# A two-helix minibinder on a HicB-like antitoxin

The surface this binder covers runs from a helix rich in nonpolar side chains, across several strands, to loops bearing acidic residues. It belongs to a HicB-like antitoxin domain-containing protein from Chloroflexota.

Target sequence: MDRMAVATGLKYPAIIDGELGGYGVIIPDIPGVCGAMGDTVDEALTNAEEVLKIFVELIEADGGVVPPPSDPATLELEPGEMIAYVPLRVTAPTA

Starting binder, 67 residues: MSLKELINFAKSMINMGEKRINWLKYQIESDGSRYEELKPILERYQELFKEFLPFITRYILKKIANQ

Computed backbone of the complex, before any changes:
């Protein structure tokens, strides 16, 4: 596994709260309100992926630096919160 | 992203935040025994959404200036 850089994507830890019919997702590493909601966990995470792409686009277009994903072990969870991962798509440069 | 797309994104985020905050308030109002469980989560969303308008307005204004 020594030179497989192309397969590497970023994934951000996300905090999920709620229950069926009302899940919220927050990505604490990204400034602003990088989060989403959904009726199911899968829907909320799918929506969070789209939101993450937009936040990253805005930050980079402004000349800012997108923070790297943190270690989820450092996150302070409230009771009933869960951790998941939201991938950030890697836009490959045109060769 | 176009200005129209950015404005629509901002609107959808505002609606999502209001819906999330209202849902959490309703759960607490409907069952007061959940207050200690849900209050910190509600406060997290309320604090985050105080920051959203300044955050997104910056980018909207930049888009307008570049039009």
């Amino acid at each position: 596994m020594d030179r497989m850089a192309v397969a590497t994507g970023l994934k951000y830890p996300a905090i999920i709260d709620g229950e069926l019919g009302g899940y919220g997702v927050i990505i604490p590493d990204i400034p602003g309100v990088c989060g989403a909601m959904g009726d199911t966990v899968d829907e909320a995470l799918t929506n969070a992926e789209e939101v993450l792409k937009i936040f990253v686009e805005l930050i980079e277009a402004d000349g800012g630096v997108v923070p790297p994903p943190s270690d989820p072990a450092t996150l302070e969870l409230e009771p009933g919160e869960m951790i998941a991962y939201v991938p950030l798509r890697v836009t490959a440069p045109t060769a | 992203m176009s200005l129209k797309e950015l404005i629509n994104f901002a609107k959808s985020m505002i609606n999502m935040g209001e819906k999330r905050i209202n849902w959490l308030k309703y759960q607490i109002e409907s069952d007061g025994s959940r207050y200690e469980e849900l209050k910190p989560i509600l406060e997290r969303y309320q604090e985050l959404f105080k920051e959203f308008l300044p955050f997104i307005t910056r980018y909207i204004l930049k888009k307008i200036a570049n039009q």

Every structure and binding effect described here is predicted by computation, not measured. Each trial alters the current lead, initially the starting binder.

## The target's strands and neighboring helix

Trial 1 is M1L/K19Q/R20L. The binder's Met1 touches target Ile54 and Glu57, Lys19 lies against target Met37, and Arg20 forms a salt bridge with target Asp17. When these changes enter the current lead, predicted binding declines. The binder adopts a different pose: Leu1 and Gln19 lack steady contacts, and Leu20 meets target Ile54, Phe55 and Leu58. Losing the charged anchor may contribute.

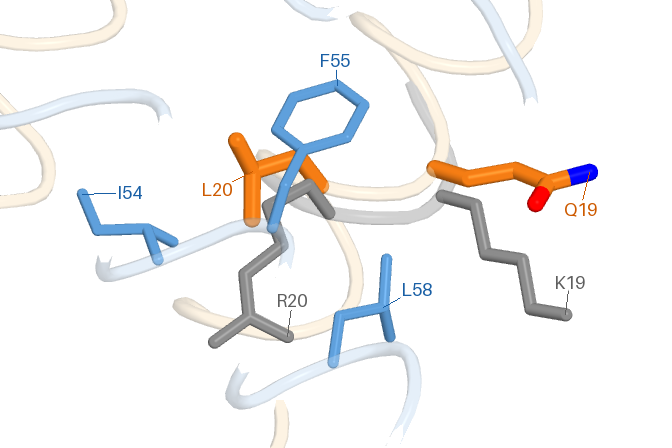
R20L and K19Q near target Ile54, Phe55 and Leu58, with the old binder laid onto the new pose; old side chains are gray, new ones orange and target residues blue. The close-ups each come from a single predicted structure, whose polar contacts are dashed; the description keeps to bonds found in a majority of the models.

Trial 2, G17Y/K19R, replaces binder Gly17, which has no steady contact, and Lys19, beside target Met37. The variant is expected to surpass the current lead in binding, and both changes are carried forward. Tyr17 hydrogen-bonds to the backbone of target Val33, while Arg19 still meets Met37. The added bond plausibly helps, though neither change is tested alone.

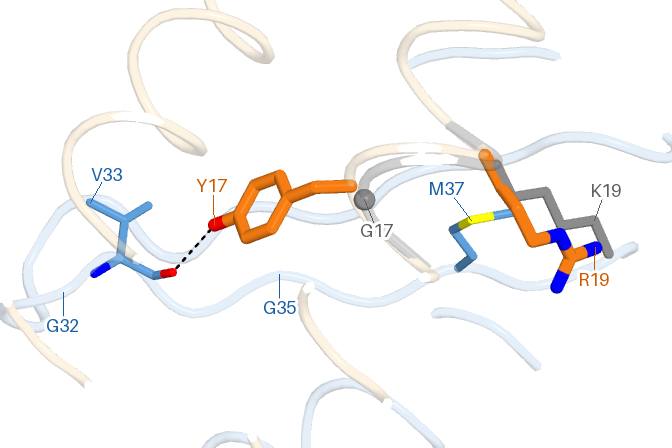
G17Y and K19R with target Gly32, Val33, Gly35 and Met37.

Trial 3, L6F, enlarges a binder leucine resting on target Leu58. The variant is predicted to be less able to bind. Phe6 still reaches Leu58, but binder Tyr59 loses target Ile59 and Asp62, so the ring may disturb nearby packing.

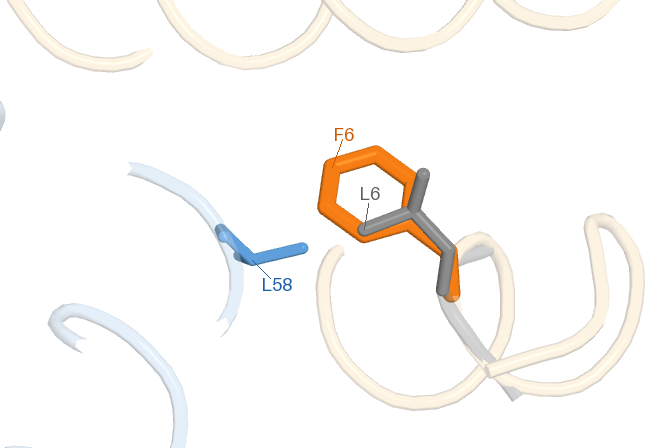
L6F beside target Leu58.

Trial 4, R20Y, replaces the binder arginine paired with target Asp17. Put simply, the binder is predicted to stick less tightly. Tyr20 hydrogen-bonds to the backbone of target Asp17 and Gly24, but these neutral bonds apparently cannot replace the salt bridge.

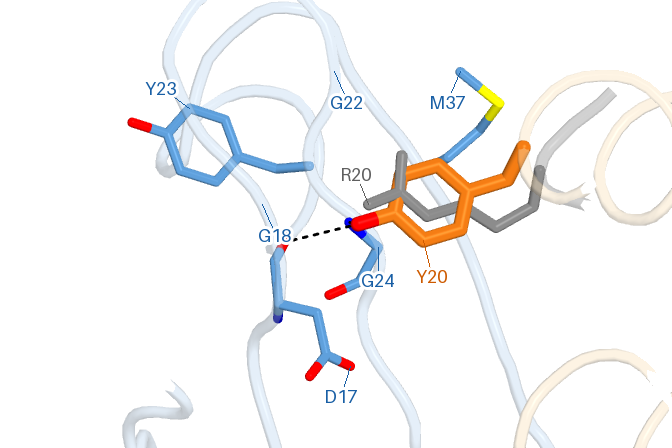
R20Y among target Asp17, Gly22, Tyr23, Gly24 and Met37.

## The binder's aromatic side chains

Trial 5 is Y17W/Y59W. Binder Tyr17 bonds to the backbone of target Val33, and Tyr59 touches target Leu58, Ile59 and Asp62. According to the prediction, the binder becomes worse at holding the target. Both tryptophans find nonpolar partners, but Trp17 loses the hydrogen bond, one possible cause.

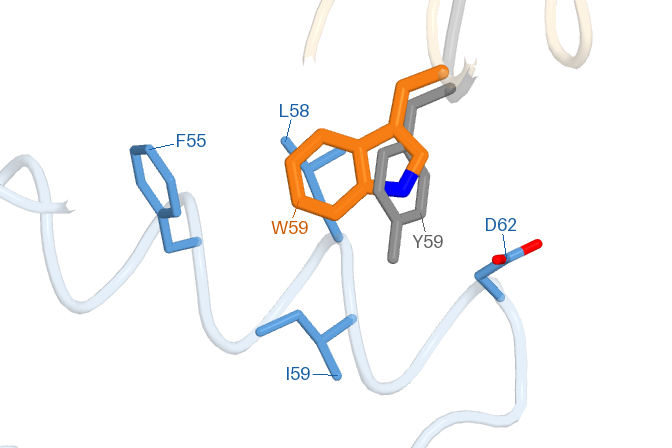
Y59W with target Phe55, Leu58, Ile59 and Asp62.

In trial 6, E37L/Y45F, binder Glu37 grazes target Pro79, while Tyr45 hydrogen-bonds to target Asp17 and the Val25 backbone. With these changes, modelled binding declines. Leu37 settles against Pro79 and Phe45 retains target Ile26, but both hydrogen bonds vanish, suggesting that the tyrosine's hydroxyl matters.

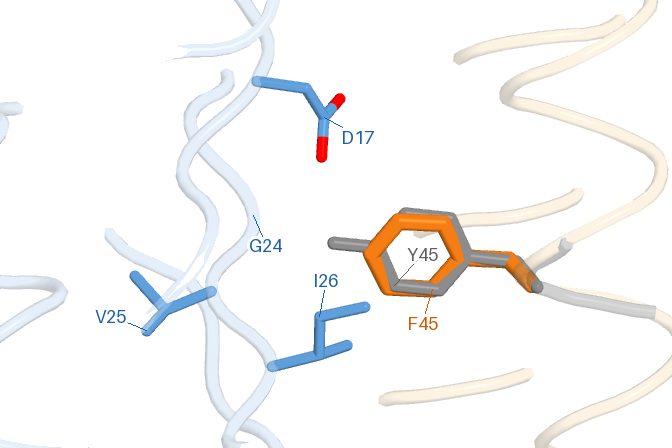
Y45F with target Asp17, Gly24, Val25 and Ile26.

Trial 7, F9Y/F52L, alters two binder rings: Phe9 nestles against target Val51, Ile54 and Phe55, and Phe52 also meets that phenylalanine. The variant is expected to fall far short of the current lead in binding. Tyr9 loses Val51, and Leu52 only brushes target Gly32 and Val33. An added hydroxyl and a lost ring could each spoil this oily cluster.

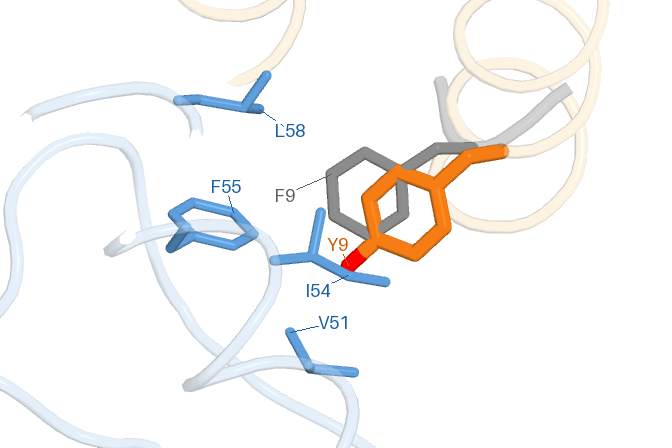
F9Y against target Val51, Ile54, Phe55 and Leu58.

Trial 8, F9L/M16N, changes binder Phe9 again, together with Met16, which covers target Gly35, Ala36 and Met37. As modelled, this variant is much less able to bind. Leu9 keeps only target Ile54, and Asn16 scarcely reaches Met37. Both replacements probably leave nonpolar surface uncovered.

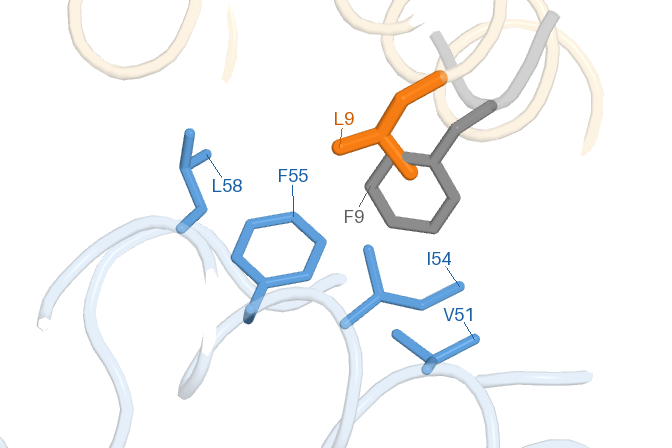
F9L against target Val51, Ile54, Phe55 and Leu58.

## The acidic rim and nonpolar center

Trial 9 is M13V/R44I. Binder Met13 contacts target Val51 and Phe55; Arg44 touches target Ile26, bonds to the Glu76 backbone and pairs with Glu81. The binder is predicted to stick less tightly. Val13 has no steady partner and Ile44 makes only glancing contacts, so lost reach and lost charge may both count.

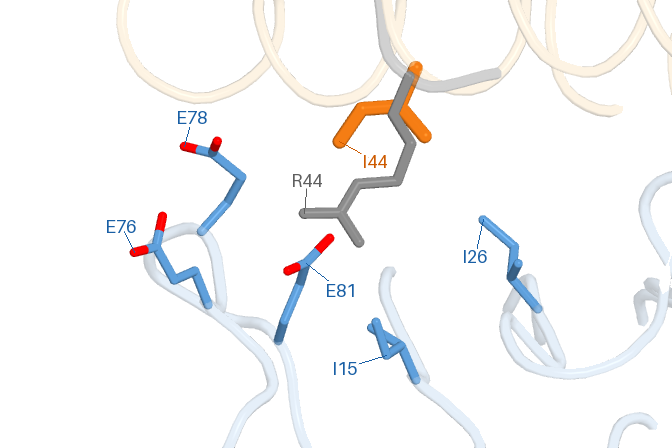
R44I near target Ile26, Glu76, Glu78 and Glu81.

In trial 10, R20L/E51F/F55W, binder Arg20 pairs with target Asp17, Glu51 skims target Val33, and Phe55 lies on target Pro31, Gly32, Phe55 and Ile59. The prediction makes the binder far worse at holding the target. The pose changes, bringing Leu20 to the target's helix, Trp55 to its strands and Phe51 just within reach of its Met37. Leu20 also accompanied a rearrangement in trial 1, making it a suspect.

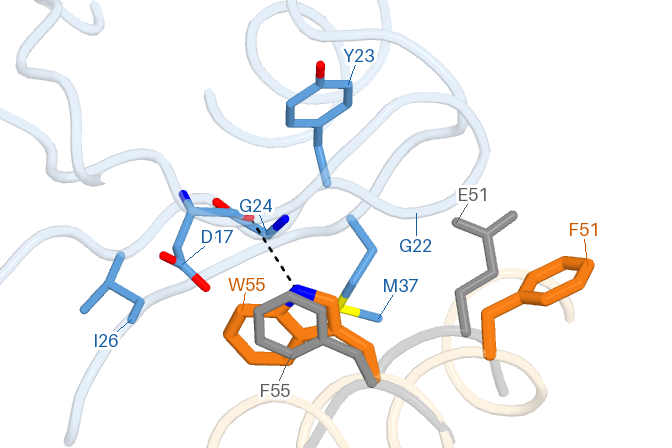
F55W and E51F near target Asp17, Tyr23, Ile26 and Met37, with the old binder laid onto the new pose.

Trial 11, E37D, shortens the binder glutamate at the edge of target Pro79. When it is introduced, predicted binding holds roughly steady, and the current lead stays. Asp37 is equally peripheral, which probably explains the indifference.

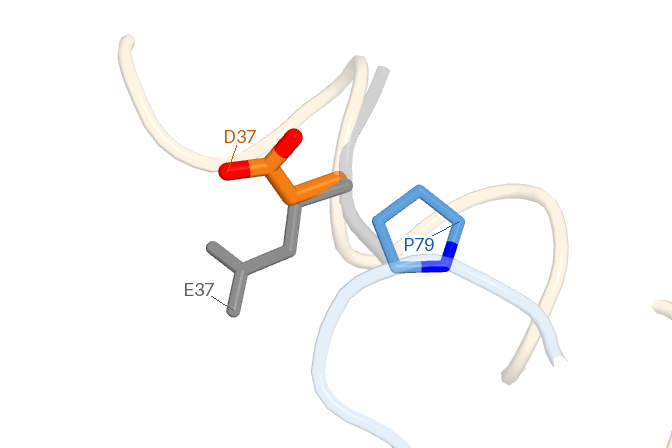
E37D beside target Pro79.

## Around the target's glycine-rich turn

Trial 12, R20K, changes the binder residue that pairs with target Asp17 and bonds to the Gly22 backbone. Given this change, the variant is expected to outdo the current lead in binding, and it takes over. Lys20 keeps both interactions, while binder Trp23 gains target Gly18 and Gly21. The smaller charged group may let that ring settle closer.

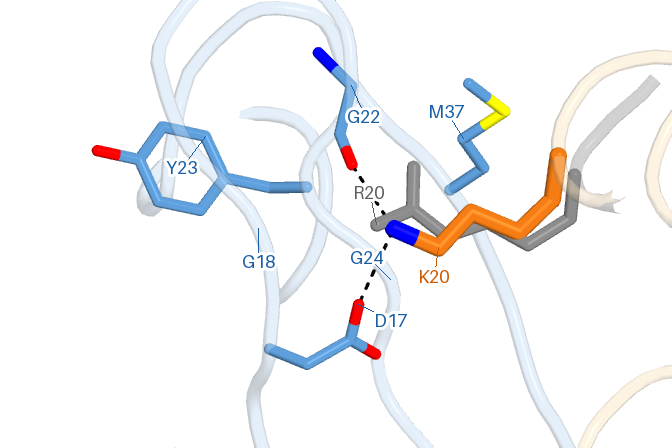
R20K among target Asp17, Gly18, Gly22, Gly24 and Met37.

Trial 13 is W23Y/F52Y/F55E. Binder Trp23 spans target Gly18, Glu19, Gly21 and Gly22; Phe52 meets target Phe55; and the binder's own Phe55 covers target Pro31, Gly32 and Phe55. The variant is predicted to bind less well. Tyr23 keeps only Gly22, Tyr52 adds target Val33, and Glu55 keeps only Gly32. Placing a charge on nonpolar surface is a plausible cost.

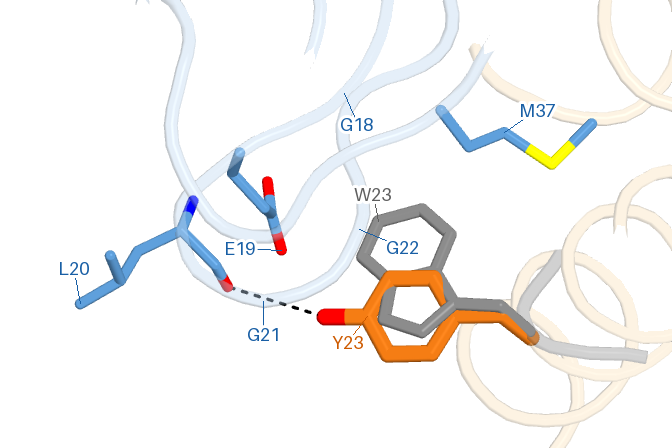
W23Y over target Gly18, Glu19, Gly21 and Gly22.

Trial 14, K20Y/F55A, removes the binder lysine paired with target Asp17 and the ring covering target Pro31, Gly32 and Phe55. Put simply, the modelled binder sticks far less tightly. Neither new residue holds a steady contact, suggesting that two separate anchors are lost.

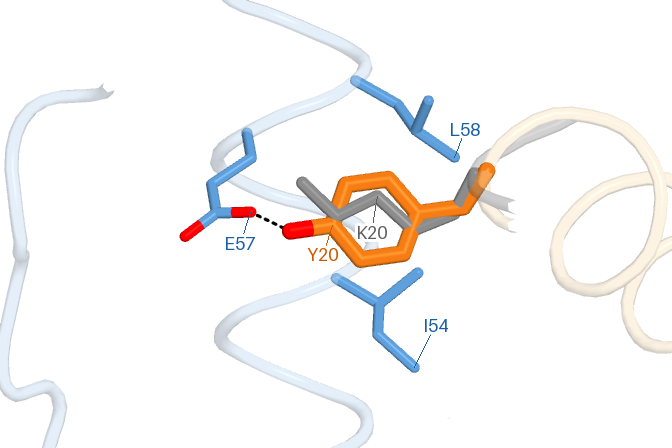
K20Y with target Ile54, Glu57 and Leu58, the old binder laid onto the new pose.

Trial 15, W23E/I56V, replaces binder Trp23 on the turn and Ile56, which grazes target Leu58. According to the prediction, the binder is much worse at holding the target. No reliable pose emerges, so new contacts cannot be assigned. Repulsion between Glu23 and target Asp17 or Glu19 is one possibility.

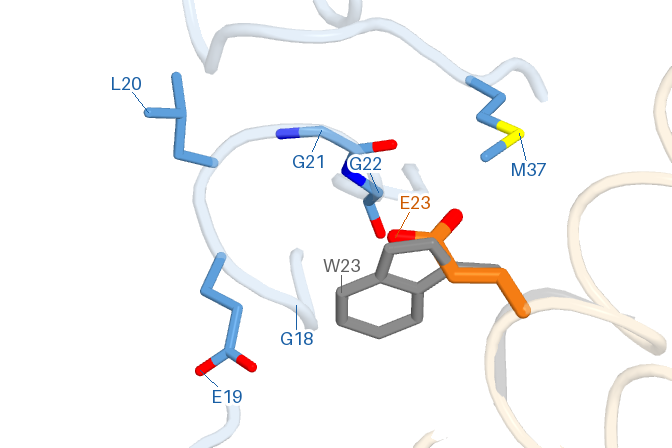
W23E near target Gly18, Glu19, Gly21 and Gly22, with the variant laid onto the earlier design's pose.

## Across the face of both binder helices

In trial 16, M1L/M13N/E51Y, binder Met1 touches target Ile54 and Glu57, Met13 meets target Val51 and Phe55, and Glu51 rests on target Val33. When these changes are made, computed binding declines. All three replacements make only faint contact. Asn13, like valine earlier, may be too short for the nonpolar patch.

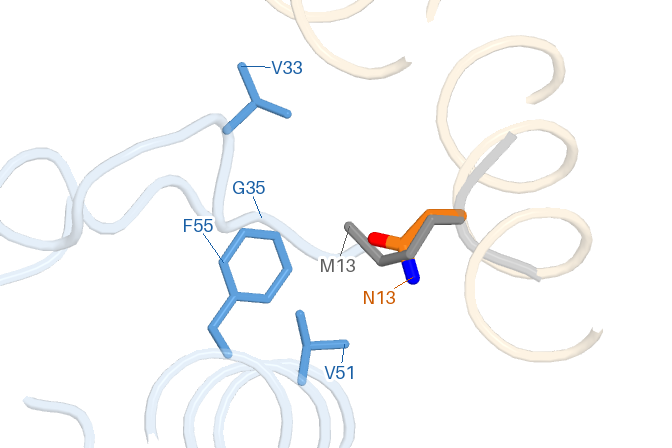
M13N near target Val33, Gly35, Val51 and Phe55.

Trial 17 is R44K/L48G/Y59Q. Binder Arg44 engages target Glu76 and Glu81, Leu48 covers target Ile26 and Val33, and Tyr59 touches target Leu58 and Asp62. The variant is expected to surpass the current lead in binding, and all three changes are kept. Lys44 retains the Glu81 salt bridge, Gly48 hardly reaches Val33, and Gln59 keeps Leu58. Binder Tyr45 shows a bond to the target's Val25 backbone, and binder Phe55 gains target Leu58. Smaller side chains might allow closer seating, but the contacts do not clearly explain the gain.

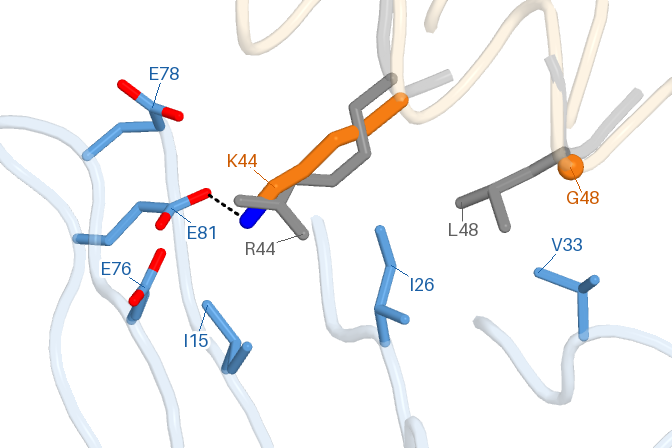
R44K and L48G with target Ile26, Val33, Glu76 and Glu81.

Trial 18, W23Y, alters only the binder ring spanning the target's turn. The variant is predicted to bind about as well, and the current lead is retained. Tyr23 touches just target Gly22, but binder Gln27 gains a hydrogen bond to target Glu19, perhaps compensating. This points toward the other changes as the trouble in trial 13.

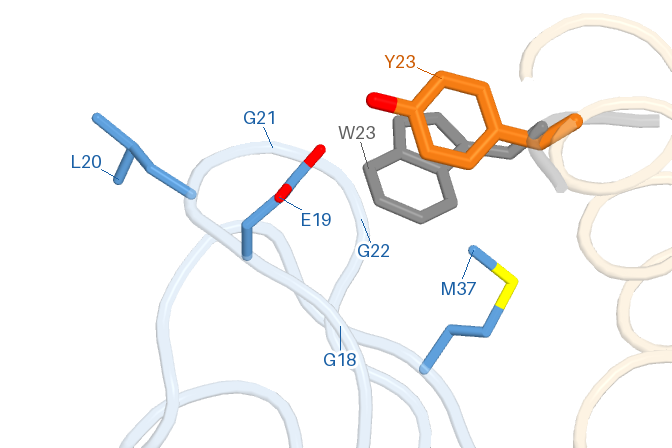
W23Y beside target Gly18, Glu19, Gly21 and Gly22.

Trial 19, E51T, replaces the binder glutamate on target Val33. The binder is predicted to stick much as before, so the change is not adopted. Thr51 keeps that contact, suggesting that charge is unnecessary here.

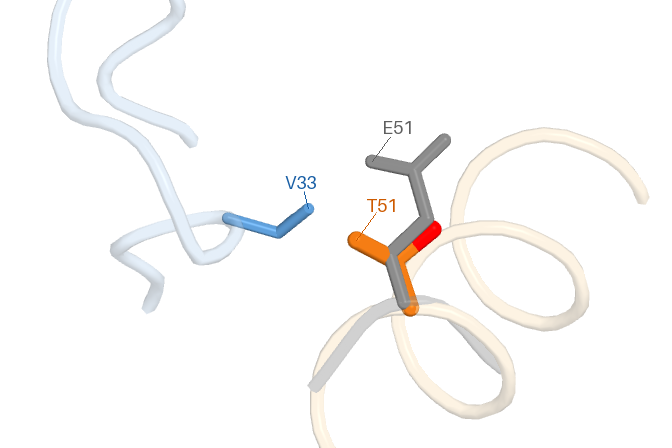
E51T beside target Val33.

## The interface as a whole

The best design comes from trial 17 and carries G17Y/K19R/R20K/R44K/L48G/Y59Q. It is predicted to bind far better than the starting binder, with a confidently modelled interface.

Final sequence: MSLKELINFAKSMINMYERKINWLKYQIESDGSRYEELKPILEKYQEGFKEFLPFITRQILKKIANQ

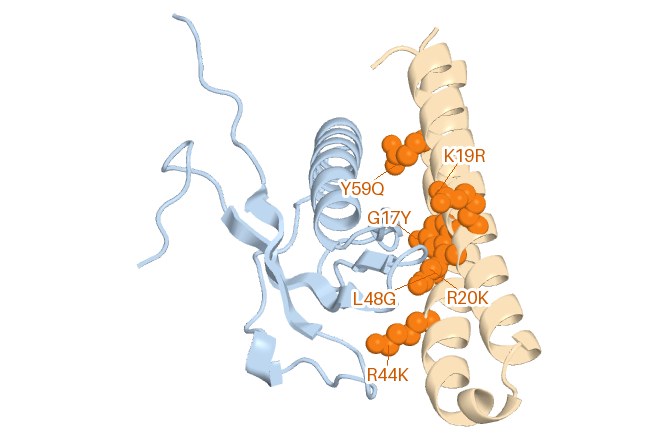
The final complex, with the target pale blue, the binder pale orange and side chains that differ from the start as orange spheres.

The predictions favor large nonpolar side chains over the target's helix and adjoining strand: binder Phe9, Met13, Met16, Phe52 and Phe55, with leucine preferred to phenylalanine at position 6. They favor positive charge at binder positions 20 and 44, facing target Asp17 and Glu81, with lysine best among the residues tried at 20. Tyrosines at binder positions 17 and 45 supply hydrogen bonds, and either tryptophan or tyrosine suits position 23. Binder positions 37 and 51 accept modest changes, and 48 and 59 need not be bulky.

The predictions argue against removing those salt bridges or hydroxyls, shrinking or polarizing the nonpolar cluster, and placing an acid against the target's turn. Because many changes travel together, these preferences are firmest at binder positions 6 and 20, where single changes test them.